Interviewer: What is the target?

Designer: LsrG, a bacterial protein that modifies the signalling molecule autoinducer-2. The site is a lysine-rich helical stretch with neighbouring loops and a strand.

Interviewer: The target sequence is: MFVVTVYLSIDPQQVASFRKTVLKHANNSLTKEEGCRRFDVSFDPDNDTRVLIYEQYDDRAAFDVHTASDHFKWFGDTAGPWIADKQLDTWELADGSLTQ

The starting antibody Fv, heavy chain (HC) and light chain (LC) each numbered sequentially, is: VH: QVQLQQSGGGLVQPGGSMKIFCAASGFDFKNFWMDWVRQSPEKGLEWVAEIEPYFLEYETYYAESVKGRFTITRDDSKSRMSLQMNSLRAEDTGIYYCSGHNYDDAYWGQGTTVTVSS VL: DIQLTQTPLSLPVSLGDQASISCRSSQSLGKYHPRGSLHWYLQKPGQSPKLLIYKISNRASGVPDRFSGSGSGTDFTLKISSVEAEDLGVYFCSQYSEPLTFGGGTKLEIK

This is the structural model for those sequences.
């Protein structure tokens, strides 16, 4: 199982717009991708400009489908201007981890 | 315990208007996608309209056959959804179901009949 | 739109028979979330549809073990291992993406 974490810093003036846009992106990813298992969006309760996205895919190929998708391009085009900082890391879920 | 209770419906002439309603209880209504689905002998189950949950800001979608004539709305404070149907046609005749789903559950109302006939 | 094609349209059976219903989708469907997956409903005369199987193979609450769902990609199957009188009615496959769509239905009826 292939894991992606994204830490984002959002332009404070655009947080409300980003919240709507990223939740639509999450819904599109979960609904339109056979291999997207999980797409969790979390906001820092003390600073709503800080966002964590936790994603799970069947494998790297499934993540490549995600990044090649129309909804990924739409998200990048729409929300990209509002993102001040982005850190994306990839992981492999260790055998024996509980993923329920 | 979970209920989608429908009301409204009946006979209307072609070109007329009608509003039908769905009242929800026993579940977290604001977090559900809510839909209208109609059923006729000729077309079977046919999706009509959807309104998204509050966290997707209530975006609405319509079947091409009803776009511009039908309006779906919801009031989460009252756990209610409605469908305003204008410029009704004979082909709009059927049993209309309200339906709701989220990532885990799906529920259906009992149906209400709309008959468009002169 | 994702089209769902059911076969057969009518399935005459004797009580105790096995029954198998097929649903084909025009696009691949997933298995992890209800939105983007394939579901099965049973509708009895005069009633609303009732959820039977969700996400391809998960039985809804109160659904007996004789019902099973399977499939992946574009091909899906509902099986009833031993048909009982309460199982008669019309079966629909459904998917909850944009827009919500349904198969044409399969009527399970006595020979």
């Amino acid at each position: 199982m292939f894991v992606v974490t994204v830490y984002l810093s959002i332009d404070p003036q655009q947080v409300a717009s980003f919240r709507k846009t990223v939740l639509k992106h999450a819904n599109n990813s979960l609904t339109k991708e056979e291999g997207c298992r999980r797409f969790d969006v979390s906001f820092d309760p003390d600073n709503d400009t800080r966002v964590l996205i936790y994603e799970q895919y069947d494998d790297r190929a499934a993540f490549d489908v995600h990044t090649a998708s129309d909804h990924f391009k739409w998200f990048g085009d729409t929300a990209g201007p509002w993102i001040a900082d982005k850190q994306l890391d990839t992981w492999e879920l260790a055998d024996g981890s509980l993923t329920q | 315990q979970v209920q989608l209770q429908q009301s409204g419906g009946g006979l209307v002439q072609p070109g007329g208007s009608m509003k039908i309603f769905c009242a929800a209880s026993g579940f977290d209504f604001k977090n559900f996608w809510m839909d209208w689905v109609r059923q006729s002998p000729e077309k079977g189950l046919e999706w009509v309209a959807e309104i998204e949950p509050y966290f997707l800001e209530y975006e609405t979608y319509y079947a091409e056959s009803v776009k511009g004539r039908f309006t779906i709305t919801r009031d989460d404070s009252k756990s209610r959804m409605s469908l305003q149907m204008n410029s009704l046609r004979a082909e709009d005749t059927g049993i209309y179901y309200c339906s709701g789903h989220n990532y885990d559950d799906a529920y259906w109302g009992q149906g209400t009949t709309v008959t468009v006939s002169s | 739109d994702i089209q769902l094609t059911q076969t057969p349209l009518s399935l005459p059976v004797s009580l105790g028979d096995q029954a198998s219903i097929s649903c084909r989708s025009s696009q691949s469907l997933g298995k992890y979330h209800p939105r983007g997956s394939l579901h099965w409903y049973l509708q009895k005369p005069g009633q609303s549809p009732k959820l039977l199987i969700y996400k391809i193979s998960n039985r809804a609450s109160g659904v007996p073990d004789r019902f099973s769902g399977s499939g992946s990609g574009t091909d899906f199957t509902l099986k009833i291992s031993s048909v009982e009188a309460e199982d008669l009615g019309v079966y629909f496959c459904s998917q909850y993406s944009e827009p919500l769509t349904f198969g044409g239905g399969t009527k399970l009826e006595i020979k």

What evidence do we have?

Designer: Every structure and outcome here comes from computer prediction, with no binding measured. Each variant is compared with the baseline, the best design so far.

Interviewer: Take HC p.Phe55Tyr, p.Glu57Asp and p.Tyr103Leu. Phe55 rests on target Leu23, Glu57 forms a salt bridge with target Lys20, and Tyr103 lies against target Leu30. Is predicted binding weaker or stronger?

Designer: Much weaker, most likely. No reliable pose emerges, so I cannot trace the loss to any one mutation.

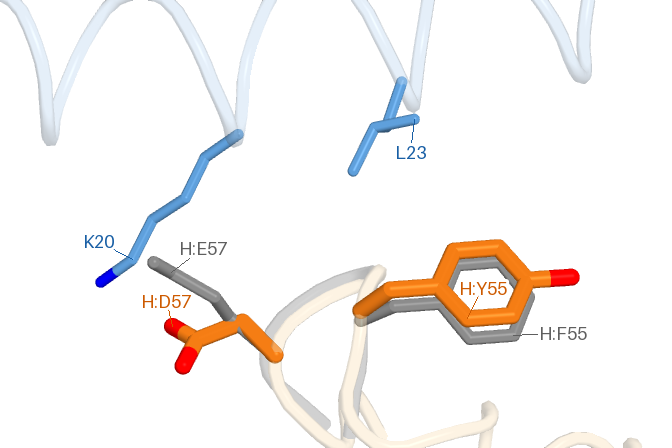
HC p.Phe55Tyr and p.Glu57Asp beside target Lys20 and Leu23, with old side chains gray, new ones orange and target residues blue. Only one of the repeated predictions is pictured each time, with dashes for its possible hydrogen bonds; the description keeps to bonds found in a majority of the models.

Interviewer: HC p.Leu56Ala comes with LC p.Gly30Gln. Leu56 nestles against target Leu23, Lys24 and Asn27, while Gly30 grazes target Glu34. Is this variant predicted to bind more strongly?

Designer: No, it appears far weaker, and its placement is uncertain. Alanine may leave a gap along the helix, or glutamine may strain CDR-L1.

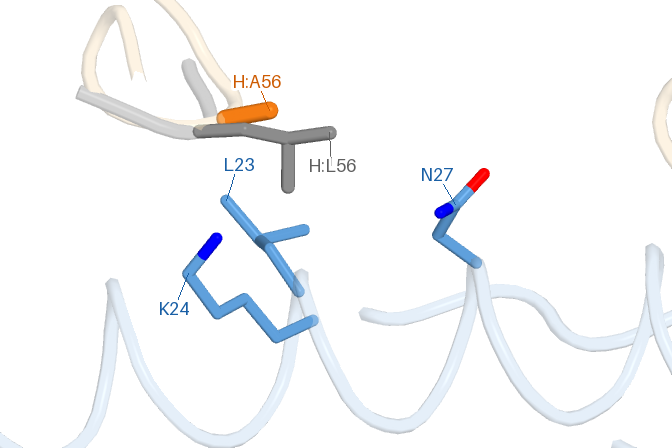
HC p.Leu56Ala, overlaid on the baseline pose, with target Leu23, Lys24 and Asn27.

Interviewer: Consider HC p.Tyr103His with LC p.Leu29Pro and p.Arg35Lys. Tyr103 meets target Leu30, Leu29 skims target Glu34, and Arg35 hydrogen-bonds to target Asn27 and leans on Thr31. Does predicted affinity improve?

Designer: No, it is far poorer, with no dependable pose. Proline restricts the backbone, and lysine keeps arginine's charge without its hydrogen-bonding geometry; either could contribute.

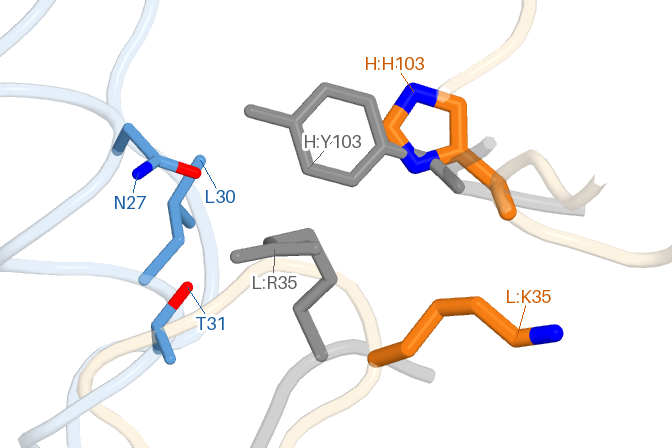
HC p.Tyr103His and LC p.Arg35Lys, overlaid on the baseline pose, with target Asn27, Leu30 and Thr31.

Interviewer: What about HC p.Glu57Ala and p.Tyr103Leu with LC p.Arg35Met? The old residues engage target Lys20, Leu30, and Asn27 with Thr31, respectively. Would you expect weaker binding or stronger?

Designer: Far weaker, probably. The complex is unresolved, but alanine cannot form the salt bridge and methionine cannot donate arginine's hydrogen bond, which may explain it.

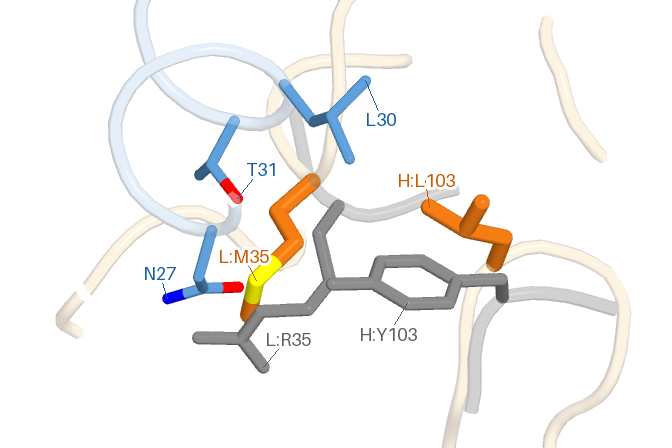
HC p.Tyr103Leu and LC p.Arg35Met, overlaid on the baseline pose, with target Asn27, Leu30 and Thr31.

Interviewer: HC p.Glu57Thr and p.Tyr103Phe again change the partners of target Lys20 and Leu30. Is tighter binding predicted?

Designer: No, it appears weaker, and the pose is doubtful. Phenylalanine keeps the ring, so I suspect the missing negative charge, though neither mutation is tested alone.

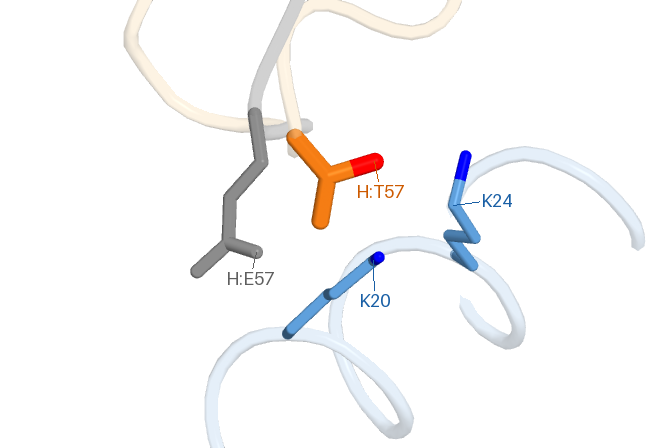
HC p.Glu57Thr, overlaid on the baseline pose, with target Lys20 and Lys24.

Interviewer: HC p.Phe55Leu and p.Leu56Ile replace neighbours that both touch target Leu23, with Leu56 also reaching Lys24 and Asn27. Do they give better computed affinity?

Designer: No, much poorer, without a trustworthy pose. Both positions stay hydrophobic, so shape may matter: leucine lacks the flat ring, and isoleucine branches closer to the backbone.

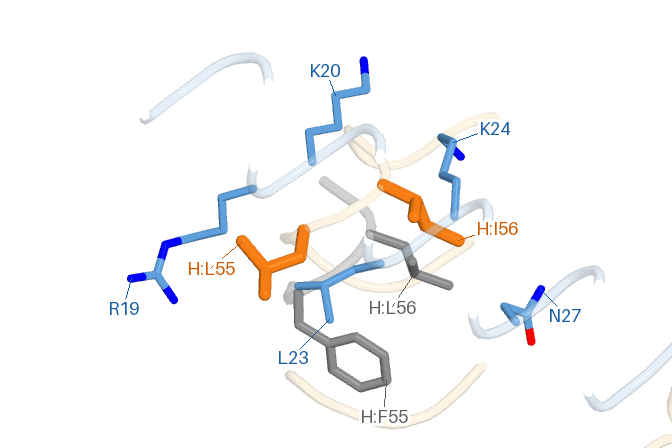
HC p.Phe55Leu and p.Leu56Ile, overlaid on the baseline pose, with target Arg19, Lys20, Leu23, Lys24 and Asn27.

Interviewer: HC p.Glu57Pro replaces the acid facing target Lys20, and LC p.Tyr32Gln replaces a tyrosine that contacts and hydrogen-bonds to target Arg37 and Asp58. Weaker or stronger in the model?

Designer: Much weaker, most likely, and the antibody has no clear placement. Losing a charge pair and an aromatic contact may loosen both ends of the interface.

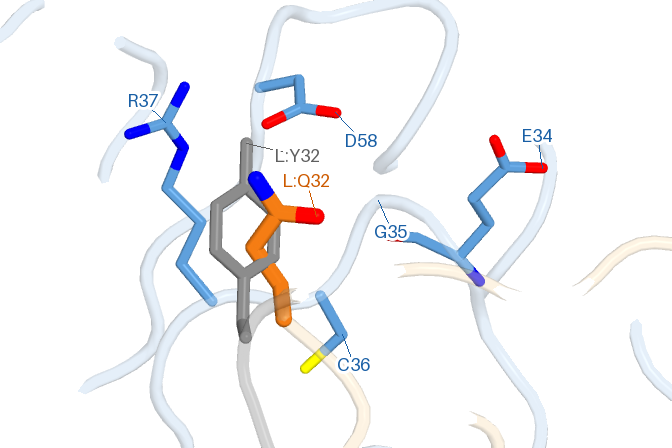
LC p.Tyr32Gln, overlaid on the baseline pose, with target Glu34, Gly35, Cys36, Arg37 and Asp58.

Interviewer: HC p.Phe55Asn and LC p.Gly30Ser alter the ring on target Leu23 and the glycine brushing target Glu34. Is stronger binding expected?

Designer: No, it appears far weaker, with the pose unsettled. Small, polar asparagine is probably a poor partner for leucine, though the serine could share responsibility.

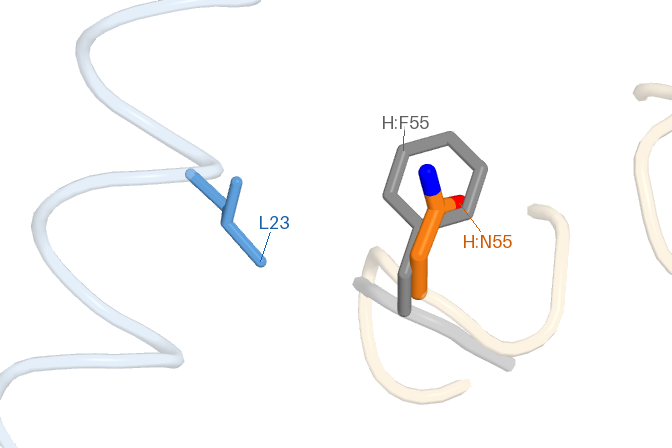
HC p.Phe55Asn, overlaid on the baseline pose, with target Leu23.

Interviewer: Now LC p.Arg35Phe and p.Gly36Asp. Arg35 engages target Asn27 and Thr31, and Gly36 just reaches Thr31. Is modelled affinity better?

Designer: No, poorer, and no convincing pose appears. Phenylalanine gives up the hydrogen bond, while aspartate adds charge and may restrict the loop.

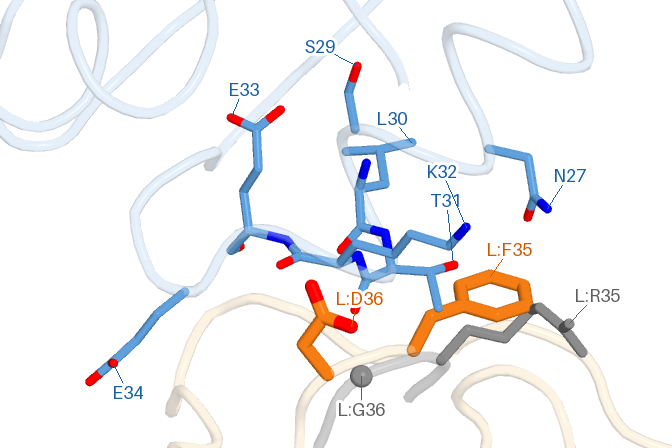
LC p.Arg35Phe and p.Gly36Asp, overlaid on the baseline pose, with target Asn27 and Ser29 through Glu34.

Interviewer: HC p.Glu57Asp and p.Tyr103Leu, at the contacts with target Lys20 and Leu30, are joined by LC p.Pro34Ile. Pro34 has no lasting target contact. Would predicted binding be weaker or stronger?

Designer: Stronger, most likely, and this becomes the baseline. Asp57 keeps the salt bridge, Leu103 only grazes target Leu30 and Thr31, and Ile34 makes no persistent contact. LC Glu98 gains a salt bridge to target Lys32, while HC Glu52 loses its own to target Lys24. Replacing proline may let CDR-L1 settle differently, but the contacts don't establish that.

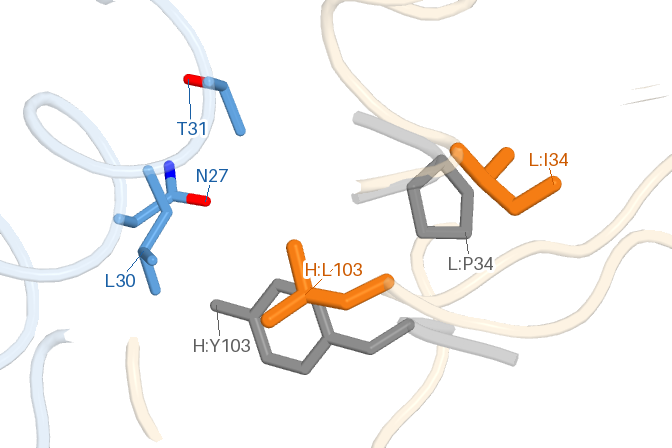
HC p.Tyr103Leu and LC p.Pro34Ile with target Asn27, Leu30 and Thr31.

Interviewer: On that baseline come HC p.Phe55Tyr and LC p.Ser97Arg. Phe55 sits on target Leu23, and Ser97 has no regular target partner. Is this predicted to bind more strongly?

Designer: Yes, it appears stronger, so both carry forward. Tyr55 stays on Leu23. Arg97 reaches from CDR-L3 to lie against target Thr31 and Lys32 and hydrogen-bond to Thr31's backbone. That added reach plausibly helps, though it isn't isolated. All three mutations of the first variant are now present, so their effect seems to depend on the surrounding residues.

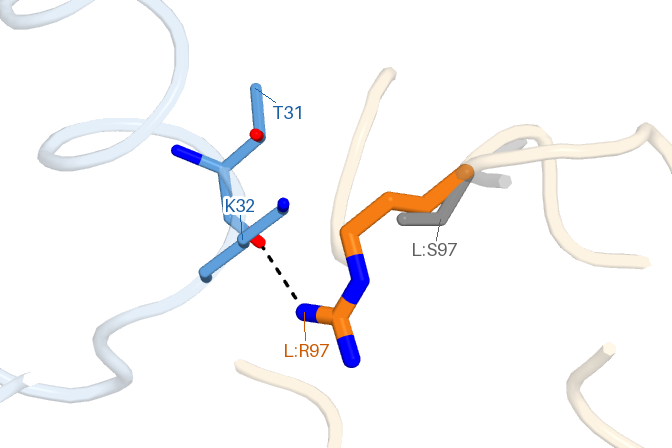
LC p.Ser97Arg with target Thr31 and Lys32.

Interviewer: HC p.Phe32Tyr changes a CDR-H1 residue with no stable target contact, and LC p.Glu98Asp shortens the acid paired with target Lys32. Do they improve predicted affinity?

Designer: Yes, computed affinity is better, making this the baseline. Yet HC Tyr32 gains no contact, Asp98 only brushes Lys32, and HC Glu59 loses its salt bridge to target Lys24. The contacts don't explain the gain.

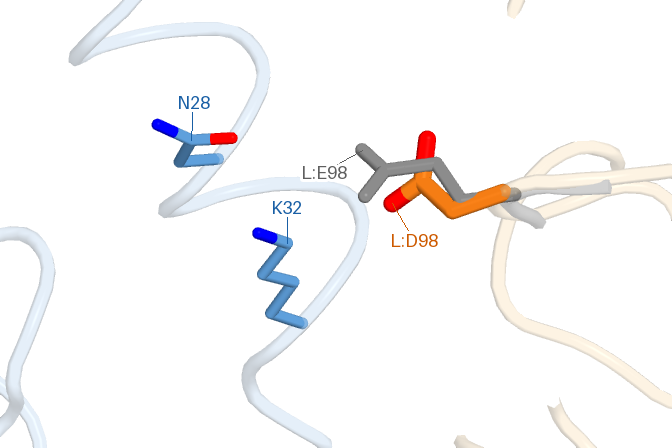
LC p.Glu98Asp with target Asn28 and Lys32.

Interviewer: HC p.Asp104Glu and LC p.Tyr96Gly change CDR3 residues that lack consistent target contacts. Weaker or stronger, as modelled?

Designer: Weaker, most likely. Neither new residue engages the target. LC Tyr32 gains a hydrogen bond to target Arg37 and LC Asp98 a salt bridge to target Lys32, but HC Leu56 leaves target Asn27. Removing the ring at LC 96 may cost the loops some support.

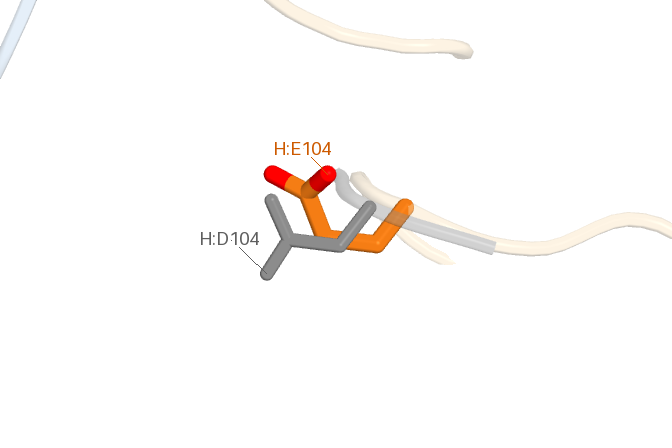
HC p.Asp104Glu, with no target residue near enough to draw.

Interviewer: HC p.His101Ile accompanies HC p.Asp104Glu. Neither original residue keeps hold of the target. Is stronger binding predicted?

Designer: No, it appears far weaker. Neither replacement makes a lasting contact, the pose moves, and HC Leu56 again leaves target Asn27. The shared glutamate is a suspect, perhaps reshaping CDR-H3, but it never appears alone.

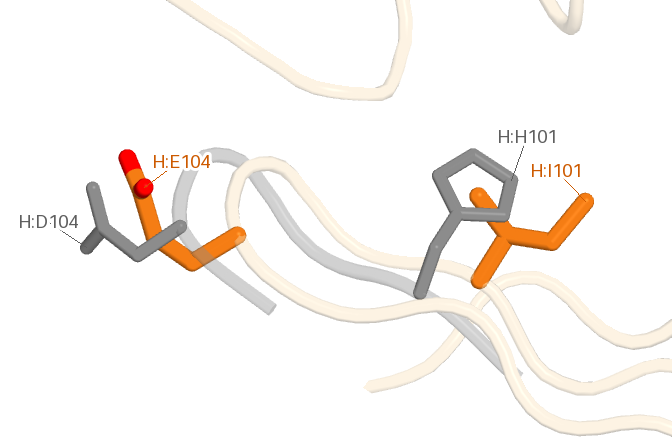
HC p.His101Ile and p.Asp104Glu, with no target residue near enough to draw.

Interviewer: Take LC p.Tyr32Ile, p.His33Arg and p.Pro99Arg. Tyr32 lies across target Gly35, Cys36, Arg37 and Asp58, hydrogen-bonding to Asp58. His33 touches target Leu30 and hydrogen-bonds to Arg37's backbone. Pro99 has no steady partner. Is computed affinity better?

Designer: No, far poorer, with no reliable pose. Isoleucine lacks tyrosine's ring and hydroxyl, and extra arginines may be unwelcome near target Arg37.

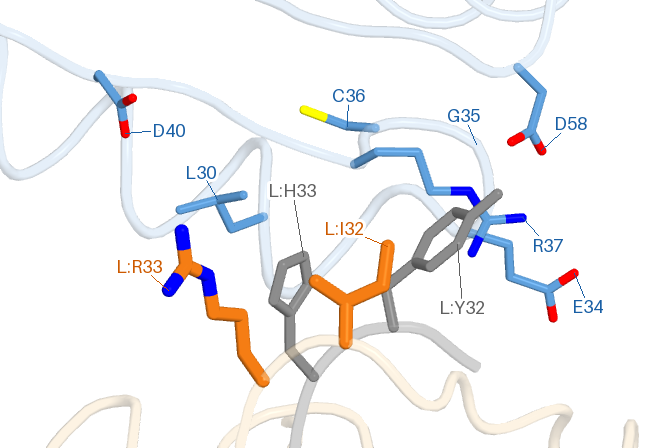
LC p.Tyr32Ile and p.His33Arg with target Leu30, Glu34 through Arg37, Asp40 and Asp58.

Interviewer: Which design is best overall?

Designer: The one carrying HC p.Phe32Tyr, p.Phe55Tyr, p.Glu57Asp and p.Tyr103Leu with LC p.Pro34Ile, p.Ser97Arg and p.Glu98Asp. It is predicted to bind far more strongly than the start, though confidence in its interface is only moderate.

Its sequence is: VH: QVQLQQSGGGLVQPGGSMKIFCAASGFDFKNYWMDWVRQSPEKGLEWVAEIEPYYLDYETYYAESVKGRFTITRDDSKSRMSLQMNSLRAEDTGIYYCSGHNLDDAYWGQGTTVTVSS VL: DIQLTQTPLSLPVSLGDQASISCRSSQSLGKYHIRGSLHWYLQKPGQSPKLLIYKISNRASGVPDRFSGSGSGTDFTLKISSVEAEDLGVYFCSQYRDPLTFGGGTKLEIK

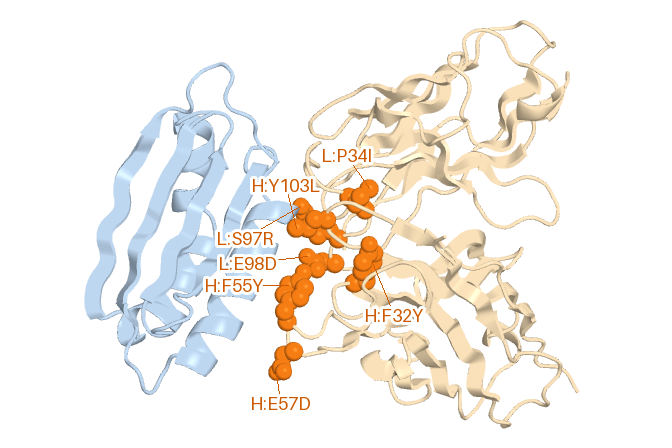
The final complex, with target pale blue, binder pale orange and side chains that differ from the start as orange spheres.

Interviewer: What does this target want from a binder?

Designer: Along the helix, the predictions favor an aromatic ring at HC 55 against target Leu23, leucine at HC 56 against target Lys24 and Asn27, and an acid at HC 57 for target Lys20. HC Trp33 also rests on Asn27, but is never varied.

Further along, they favor arginines at LC 35 and 97 against target Thr31, LC His33 against target Leu30, and LC Tyr32 across target Arg37 and Asp58. LC Ser28 adds a hydrogen bond to target Glu34. Salt bridges to target Lys24 and Lys32 appear dispensable.

The predictions argue against neutralizing HC 57, removing the rings at HC 55 or LC 32, or replacing HC Leu56, LC Gly30 or LC Arg35. They also suggest caution with HC His101, HC Asp104 and LC Tyr96, which may support the loops indirectly. Since every variant combines mutations, each of these preferences remains an inference.